# Side-chain substitutions in a nanobody against an A/B barrel protein

The target was a stress-response A/B barrel domain-containing protein from Sordariomycetes.

Target sequence: MATRIHRVTLFKIPKPEDQTKLIEQYKVLLATNSKDGKPYILSLTAGIAEQDQRSQGFTVVSKTEFASIDDMRYFDDECKAHQDVKAFVSKSLTVEGVMTVYFTPGVSGGASP

Starting nanobody, numbered sequentially along the chain: QVQLVESGGGSVQAGGSLRLSCVASGDISGDFVMGWFRQAPGKEREGVAALTRDGDGTYYADSVKGRFTVSLDNAKNTVYLQMNSLKPEDTALYYCAAFKVSNRYTPPPGSLTYWGQGTQVTVSA

Every structure and binding outcome described here was computed, and nothing was measured experimentally.

## CDR1, CDR2 and their neighbours

Trial 1 made D31S/T58M/Y105H in the nanobody. D31 had formed a salt bridge with target K27, T58 had grazed target Q25 and V28, and Y105 had rested on target P113. Owing to these substitutions, the predicted complex weakened. The variant could not be placed reliably. Losing the salt bridge may have contributed, although the three changes could not be separated.

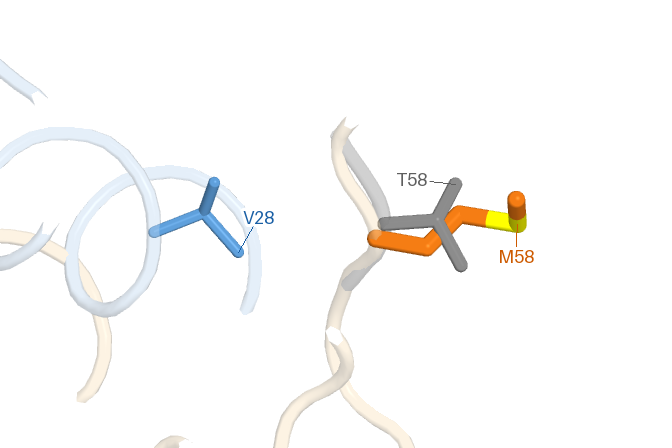
T58M near target V28, with the variant laid onto the earlier pose, the old side chain in gray, the new one in orange and the target in blue. Here and below, any dashes link polar atoms that lie close in one sampled model; a bond that most other predictions lack is treated as absent in the text.

Trial 2 made T52R/T58V/Y59R/F99L. Besides the marginal T58, it replaced T52, which hydrogen-bonded to target E24, Y59, which lay on target V28 and T32, and F99, which covered target L30 and A31. Modelled against the target, the variant showed a loss in affinity. Its position was uncertain, and the long, charged arginines may have suited neither site.

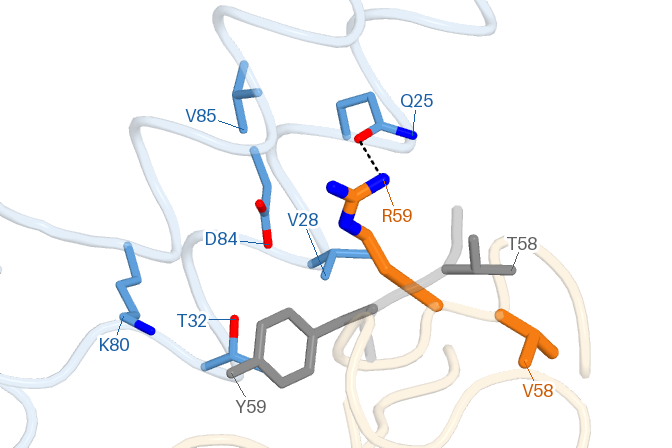
Y59R and T58V with target Q25, V28, T32, K80, D84 and V85.

Trial 3 made only D54S. The aspartate had pressed against target E24, bringing like charges together. With D54S included, the binder was predicted to outbind the parent sequence by a wide margin. S54 hydrogen-bonded to E24, so the gain probably came from exchanging a repulsive carboxylate for a small hydroxyl donor. This variant became the parent sequence.

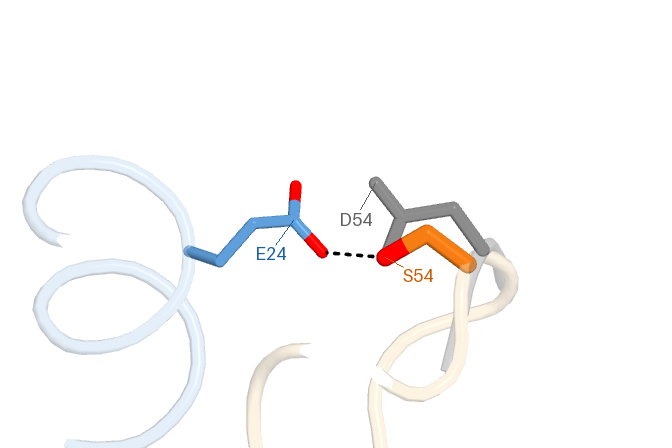
D54S beside target E24.

Trial 4 made T52W/D56G/T58F/F99I. T52 had bonded to target E24, while D56 had leaned on it and made a backbone hydrogen bond to target Q25. T58 had skimmed the surface, and F99 had covered target L30 and A31. The variant's computed binding was far weaker than that of the parent sequence. No dependable pose emerged, possibly because tryptophan was too bulky for the threonine's site.

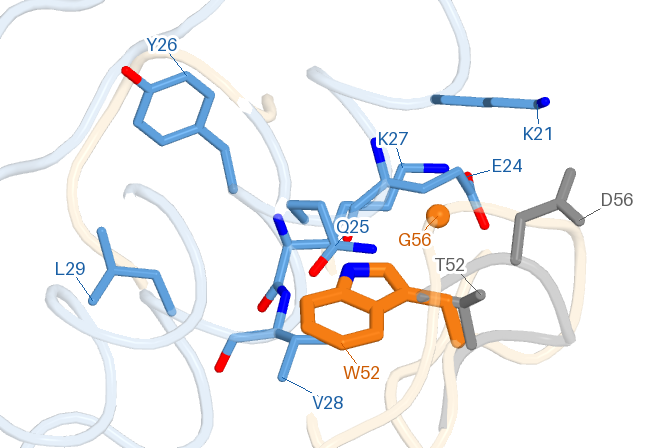
T52W and D56G, laid onto the earlier pose, with target K21 and E24 through L29.

Trial 5 made G57Y/Y59K/F99Q. G57 had just reached target E24, Q25 and V28, while Y59 and F99 had lain over the patch containing target V28 and A31. These substitutions greatly weakened the predicted complex. The binding geometry was unresolved, but putting polar chains in place of both rings plausibly cost hydrophobic packing.

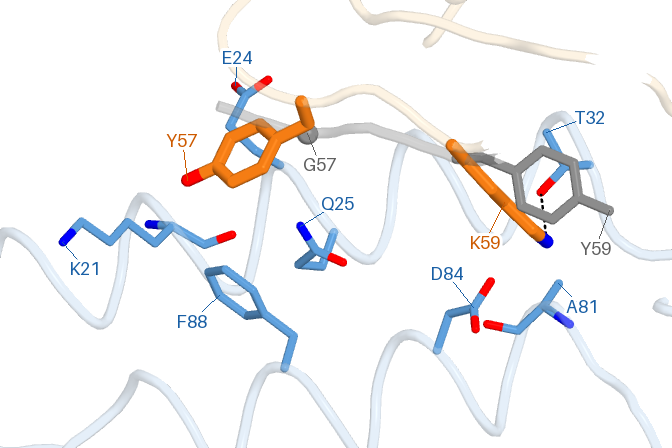
Y59K and G57Y with target K21, E24, Q25, T32, A81, D84 and F88.

Trial 6 made V33I/S54T/G57Y/T58N. V33 had nestled against target K27, V28 and A31, S54 had bonded to target E24, and G57 and T58 had made glancing contact. In the prediction, the variant suffered a large loss in affinity. It had no convincing placement. Even the conservative changes added bulk, and they came with a ring in place of glycine, so crowding was a possible cause.

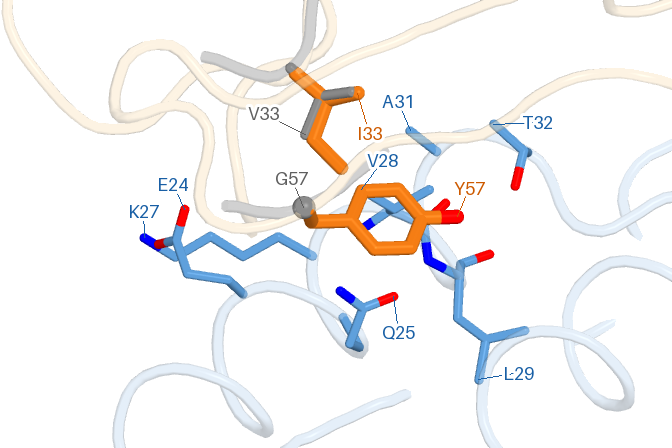
G57Y and V33I, laid onto the earlier pose, with target E24, Q25, K27, V28, L29, A31 and T32.

Trial 7 made V33M/S54Y/D56L, replacing the valine against target K27, V28 and A31 and the serine and aspartate beside target E24. With these included, the binder was expected to fall far short of the parent sequence. Its orientation remained unclear. Tyrosine retained a hydroxyl, but probably held it too far out to reproduce the serine's bond.

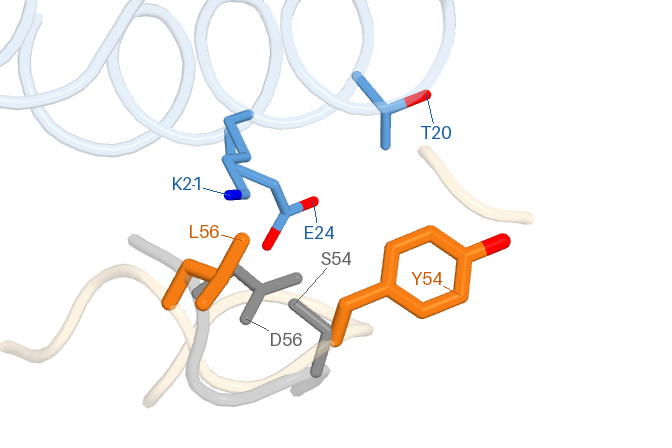
D56L and S54Y with target T20, K21 and E24.

Trial 8 made D31P/T52Y/S54D/G57A. D31 had paired with target K27 while lying near the like-charged target E24. T52 and S54 had bonded to E24, and G57 had brushed it. Predicted binding was much weaker than that of the parent sequence, with no trustworthy pose. Restoring D54 reversed the gain of trial 3, and the other changes may have compounded the cost.

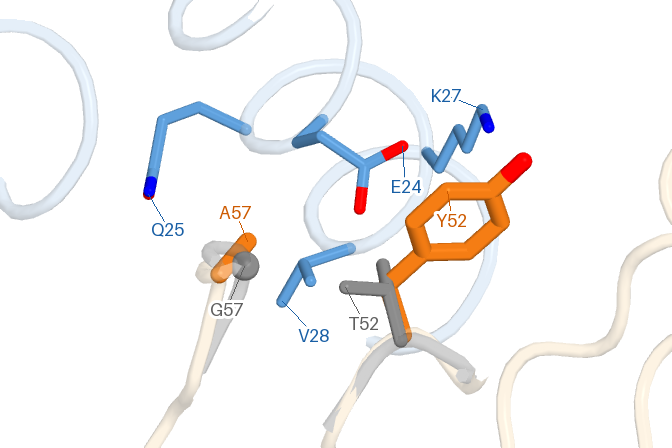
T52Y and G57A, laid onto the earlier pose, with target E24, Q25, K27 and V28.

## CDR2 and CDR1 along the target helix

Trial 9 made only T58Q, at a residue that had scarcely met target Q25 and V28. With this substitution, the predicted complex held about as well as before. Q58 was equally peripheral, which probably explained the tolerance. Elsewhere, binder Y59 gained packing on target K80, while binder K65 came near that same positive charge. The substitution was not carried forward.

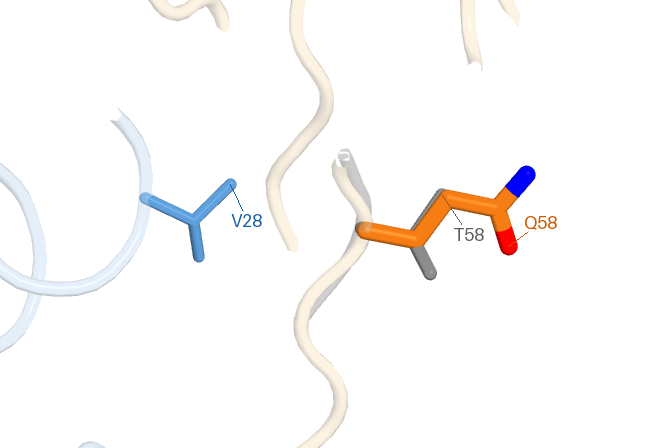
T58Q near target V28.

Trial 10 made D56N/G57L/Y59W/F99L. D56 had contacted target E24 and Q25, with G57 barely engaged beside it. Y59 had covered target V28 and T32, and F99 target L30 and A31. The modelled variant showed a large loss in affinity.

L57 now packed on target E24, Q25 and V28. W59 and L99 kept their predecessors' partners, and W59 added a hydrogen bond to target D84. However, N56 disengaged, and binder K65 lost a salt bridge to D84. Added packing was evidently no guarantee of improvement, perhaps because replacing glycine strained or shifted the loop.

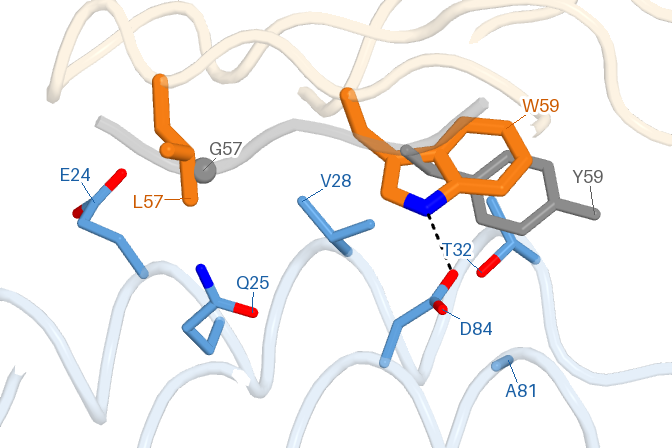
Y59W and G57L with target E24, Q25, V28, T32, A81 and D84.

Trial 11 made D31Q/T58L/Y59L, replacing the salt-bridge partner of target K27, the peripheral threonine and the ring on target V28 and T32. So modified, the binder was predicted to underperform the parent sequence severely.

Q31 still reached K27, but through a neutral hydrogen bond. L58 stayed marginal, and L59 touched target V28 and D84 but left T32. Binder D56 gained contact with target K21, while framework E44 lost its packing on target G37. The missing ion pair and altered packing were both plausible causes.

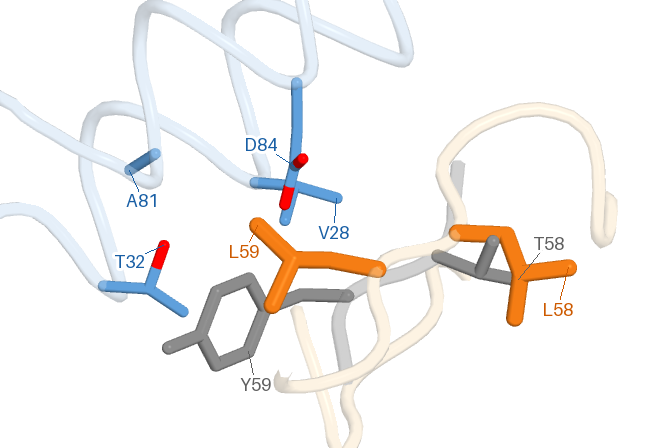
Y59L and T58L with target V28, T32, A81 and D84.

Trial 12 made S54M/G57V/T58Q. S54 had bonded to target E24, and the other two had lightly touched target Q25 and V28. Computed binding was far below that of the parent sequence, and the variant could not be positioned with confidence. Since T58Q alone had been neutral, the likelier causes were the lost hydroxyl at 54 and the branched side chain at 57.

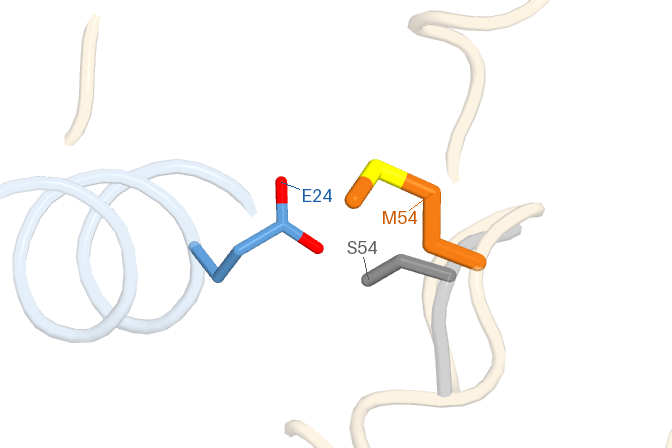
S54M, laid onto the earlier pose, beside target E24.

Trial 13 made D31A/V33Y/S54Y/D56S. D31 and V33 had engaged target K27, and S54 and D56 had met target E24. Owing to this combination, the predicted complex weakened sharply. No reliable arrangement was found. Alanine could not form the salt bridge, and the tyrosines may have overfilled sites previously occupied by small residues.

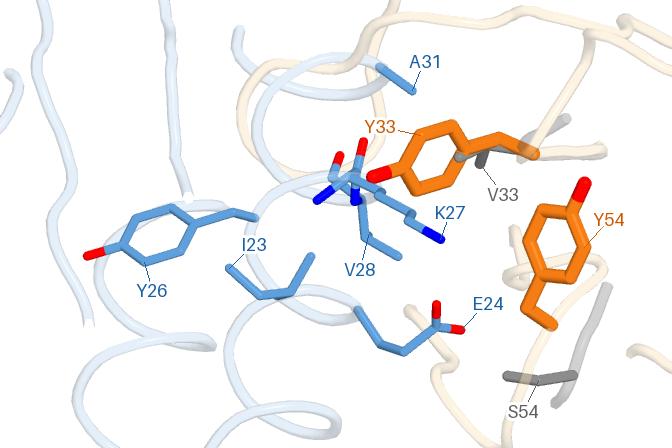
V33Y and S54Y, laid onto the earlier pose, with target I23, E24, Y26, K27, V28 and A31.

Trial 14 made D31T/G57S/Y59H. D31 had paired with target K27, G57 had skirted the helix, and Y59 had rested on target V28 and T32. The variant showed a large drop in predicted affinity and no settled pose. Threonine lacked the negative charge, and histidine's smaller, more polar ring may have covered V28 poorly.

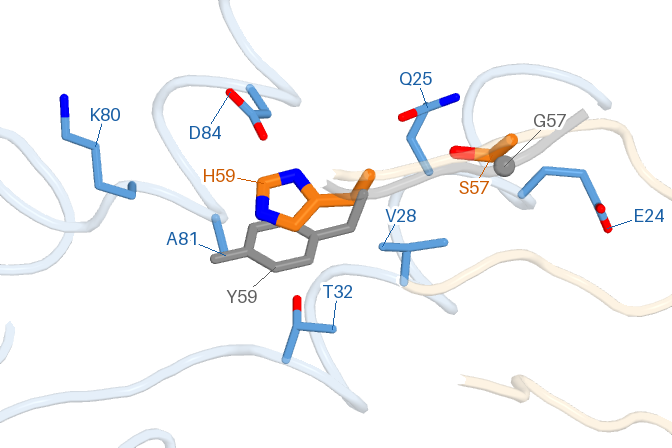
Y59H and G57S, laid onto the earlier pose, with target E24, Q25, V28, T32, K80, A81 and D84.

Trial 15 made D31E/V33L/S54K, again altering the aspartate and valine at target K27 and the serine bonded to target E24. With these included, the binder was expected to trail the parent sequence badly. Its placement was doubtful. E31 and K54 both offered complementary charges, but all three side chains were longer, suggesting that fit mattered as well as charge.

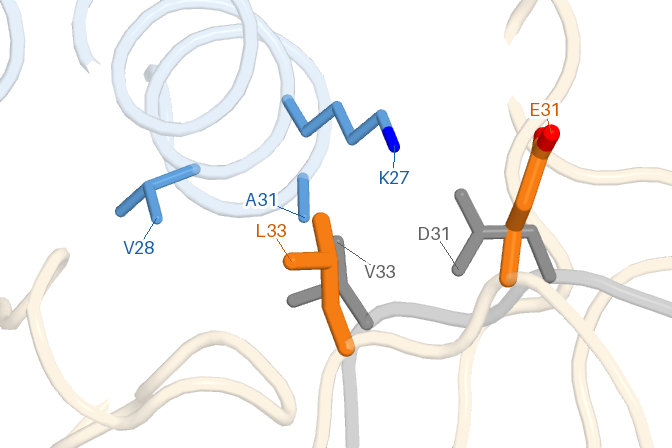
V33L and D31E with target K27, V28 and A31.

## CDR3 and the adjoining loops

Trial 16 made F99I/K100R/T106G/P109D. Only F99 had made steady contact, with target L30 and A31. The variant's predicted binding was stronger than that of the parent sequence, which it replaced.

I99 packed on A31, R100 grazed L30, and G106 and D109 had no lasting contact. Binder Y59 gained packing on target K80, but binder D56 lay near the like charge of target E24, and binder K65 traded its salt bridge with target D84 for proximity to K80. These mixed changes did not explain the gain. They did suggest that F99I had not by itself caused the loss in trial 4.

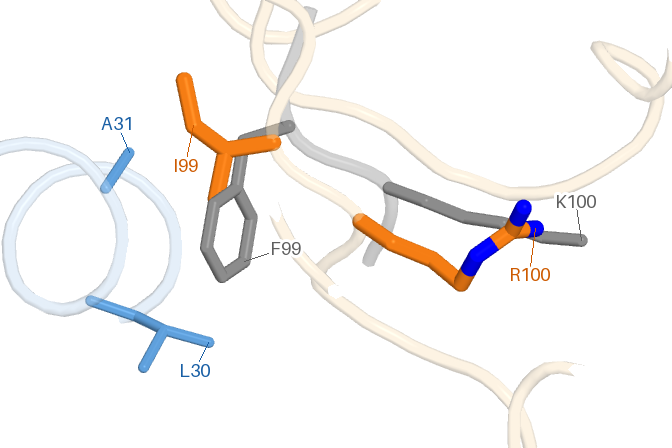
F99I and K100R with target L30 and A31.

Trial 17 made N103P/Y105E/D109P, restoring the original proline at 109. None of the replaced residues had been in steady contact with the target. Owing to these substitutions, the predicted complex strengthened, and the variant became the parent sequence. The new residues also stayed clear of the target, so contacts gave no explanation. The prolines may have stiffened CDR3 in a useful shape.

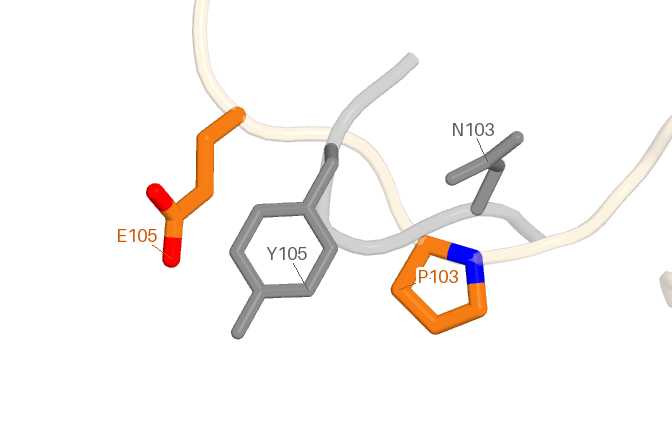
N103P and Y105E, with no target residue close enough to be drawn.

Trial 18 made G30D/D56I/P108S/P109L. Only D56 had consistently touched the target, lying against the like-charged E24. Modelled against the target, the variant showed essentially no change in affinity. I56 packed on target K21 and E24 without charge repulsion, and the other new residues remained unengaged. Binder Y59 and Y60 lost their contacts with target K80, perhaps offsetting any benefit. The parent sequence was retained.

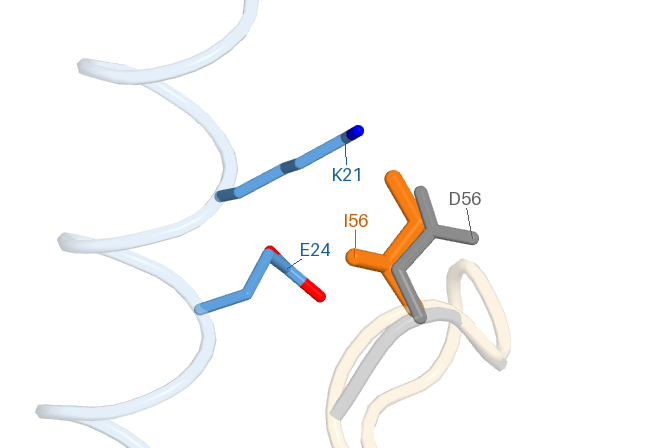
D56I with target K21 and E24.

Trial 19 made A50L/T52K/S54W/R100F. A50 had lightly touched target T32, T52 and S54 had bonded to target E24, and R100 had grazed target L30. With these included, the binder was predicted to perform far below the parent sequence. No credible pose was obtained. Replacing both hydroxyls with large side chains probably disrupted the fit around E24.

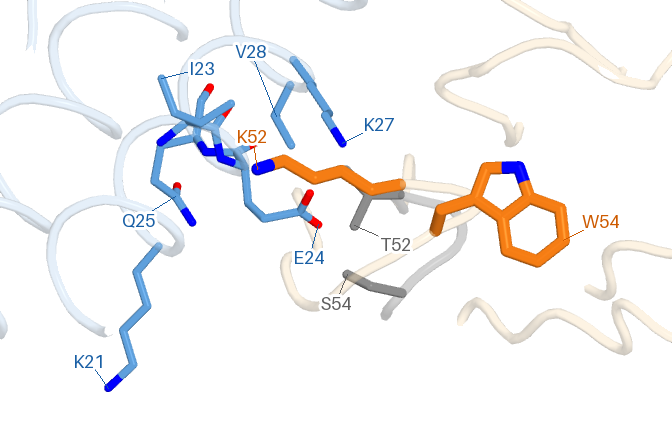
T52K and S54W, laid onto the earlier pose, with target K21, I23, E24, Q25, K27 and V28.

## The interface as a whole

The best design came from trial 17 and carried D54S/F99I/K100R/N103P/Y105E/T106G. It was predicted to bind far better than the starting nanobody, although its modelled interface was only moderately confident.

Final sequence: QVQLVESGGGSVQAGGSLRLSCVASGDISGDFVMGWFRQAPGKEREGVAALTRSGDGTYYADSVKGRFTVSLDNAKNTVYLQMNSLKPEDTALYYCAAIRVSPREGPPPGSLTYWGQGTQVTVSA

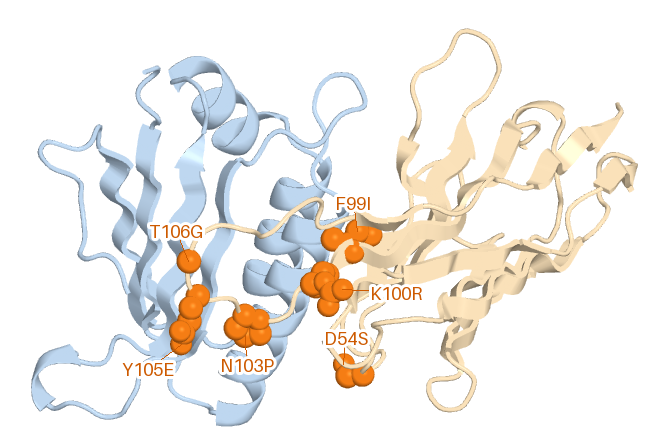
The final complex, with the target in pale blue, the binder in pale orange and side chains that differ from the start as orange spheres.

The predictions favored a close fit to the target helix running from E24 to T32. Target E24 was best served by small hydroxyl side chains, binder T52 and S54, and replacing the aspartate at 54 was the only improvement traced to a single substitution. Target K27 paired with binder D31. The patch formed by target K27, V28, L30, A31 and T32 took compact hydrophobic residues, binder V33, I99 and V101, together with the ring of binder Y59. At the edges, framework E44 met target D36 and G37, while target K80 received packing from binder Y59, a backbone hydrogen bond from Y60 and a salt bridge from D62.

The predictions argued against an acid at binder position 54, added bulk at 33, 52 or 54, and replacement of D31, G57 or Y59. Apart from the acid, these cautions rested on combined substitutions and were less certain for any one position. Glutamine at 58 and, in combination, isoleucine at 56 were tolerated without benefit. Beyond the contact surface, the predictions favored the revised CDR3, possibly for its shape, while retaining the small hydroxyls that faced target E24.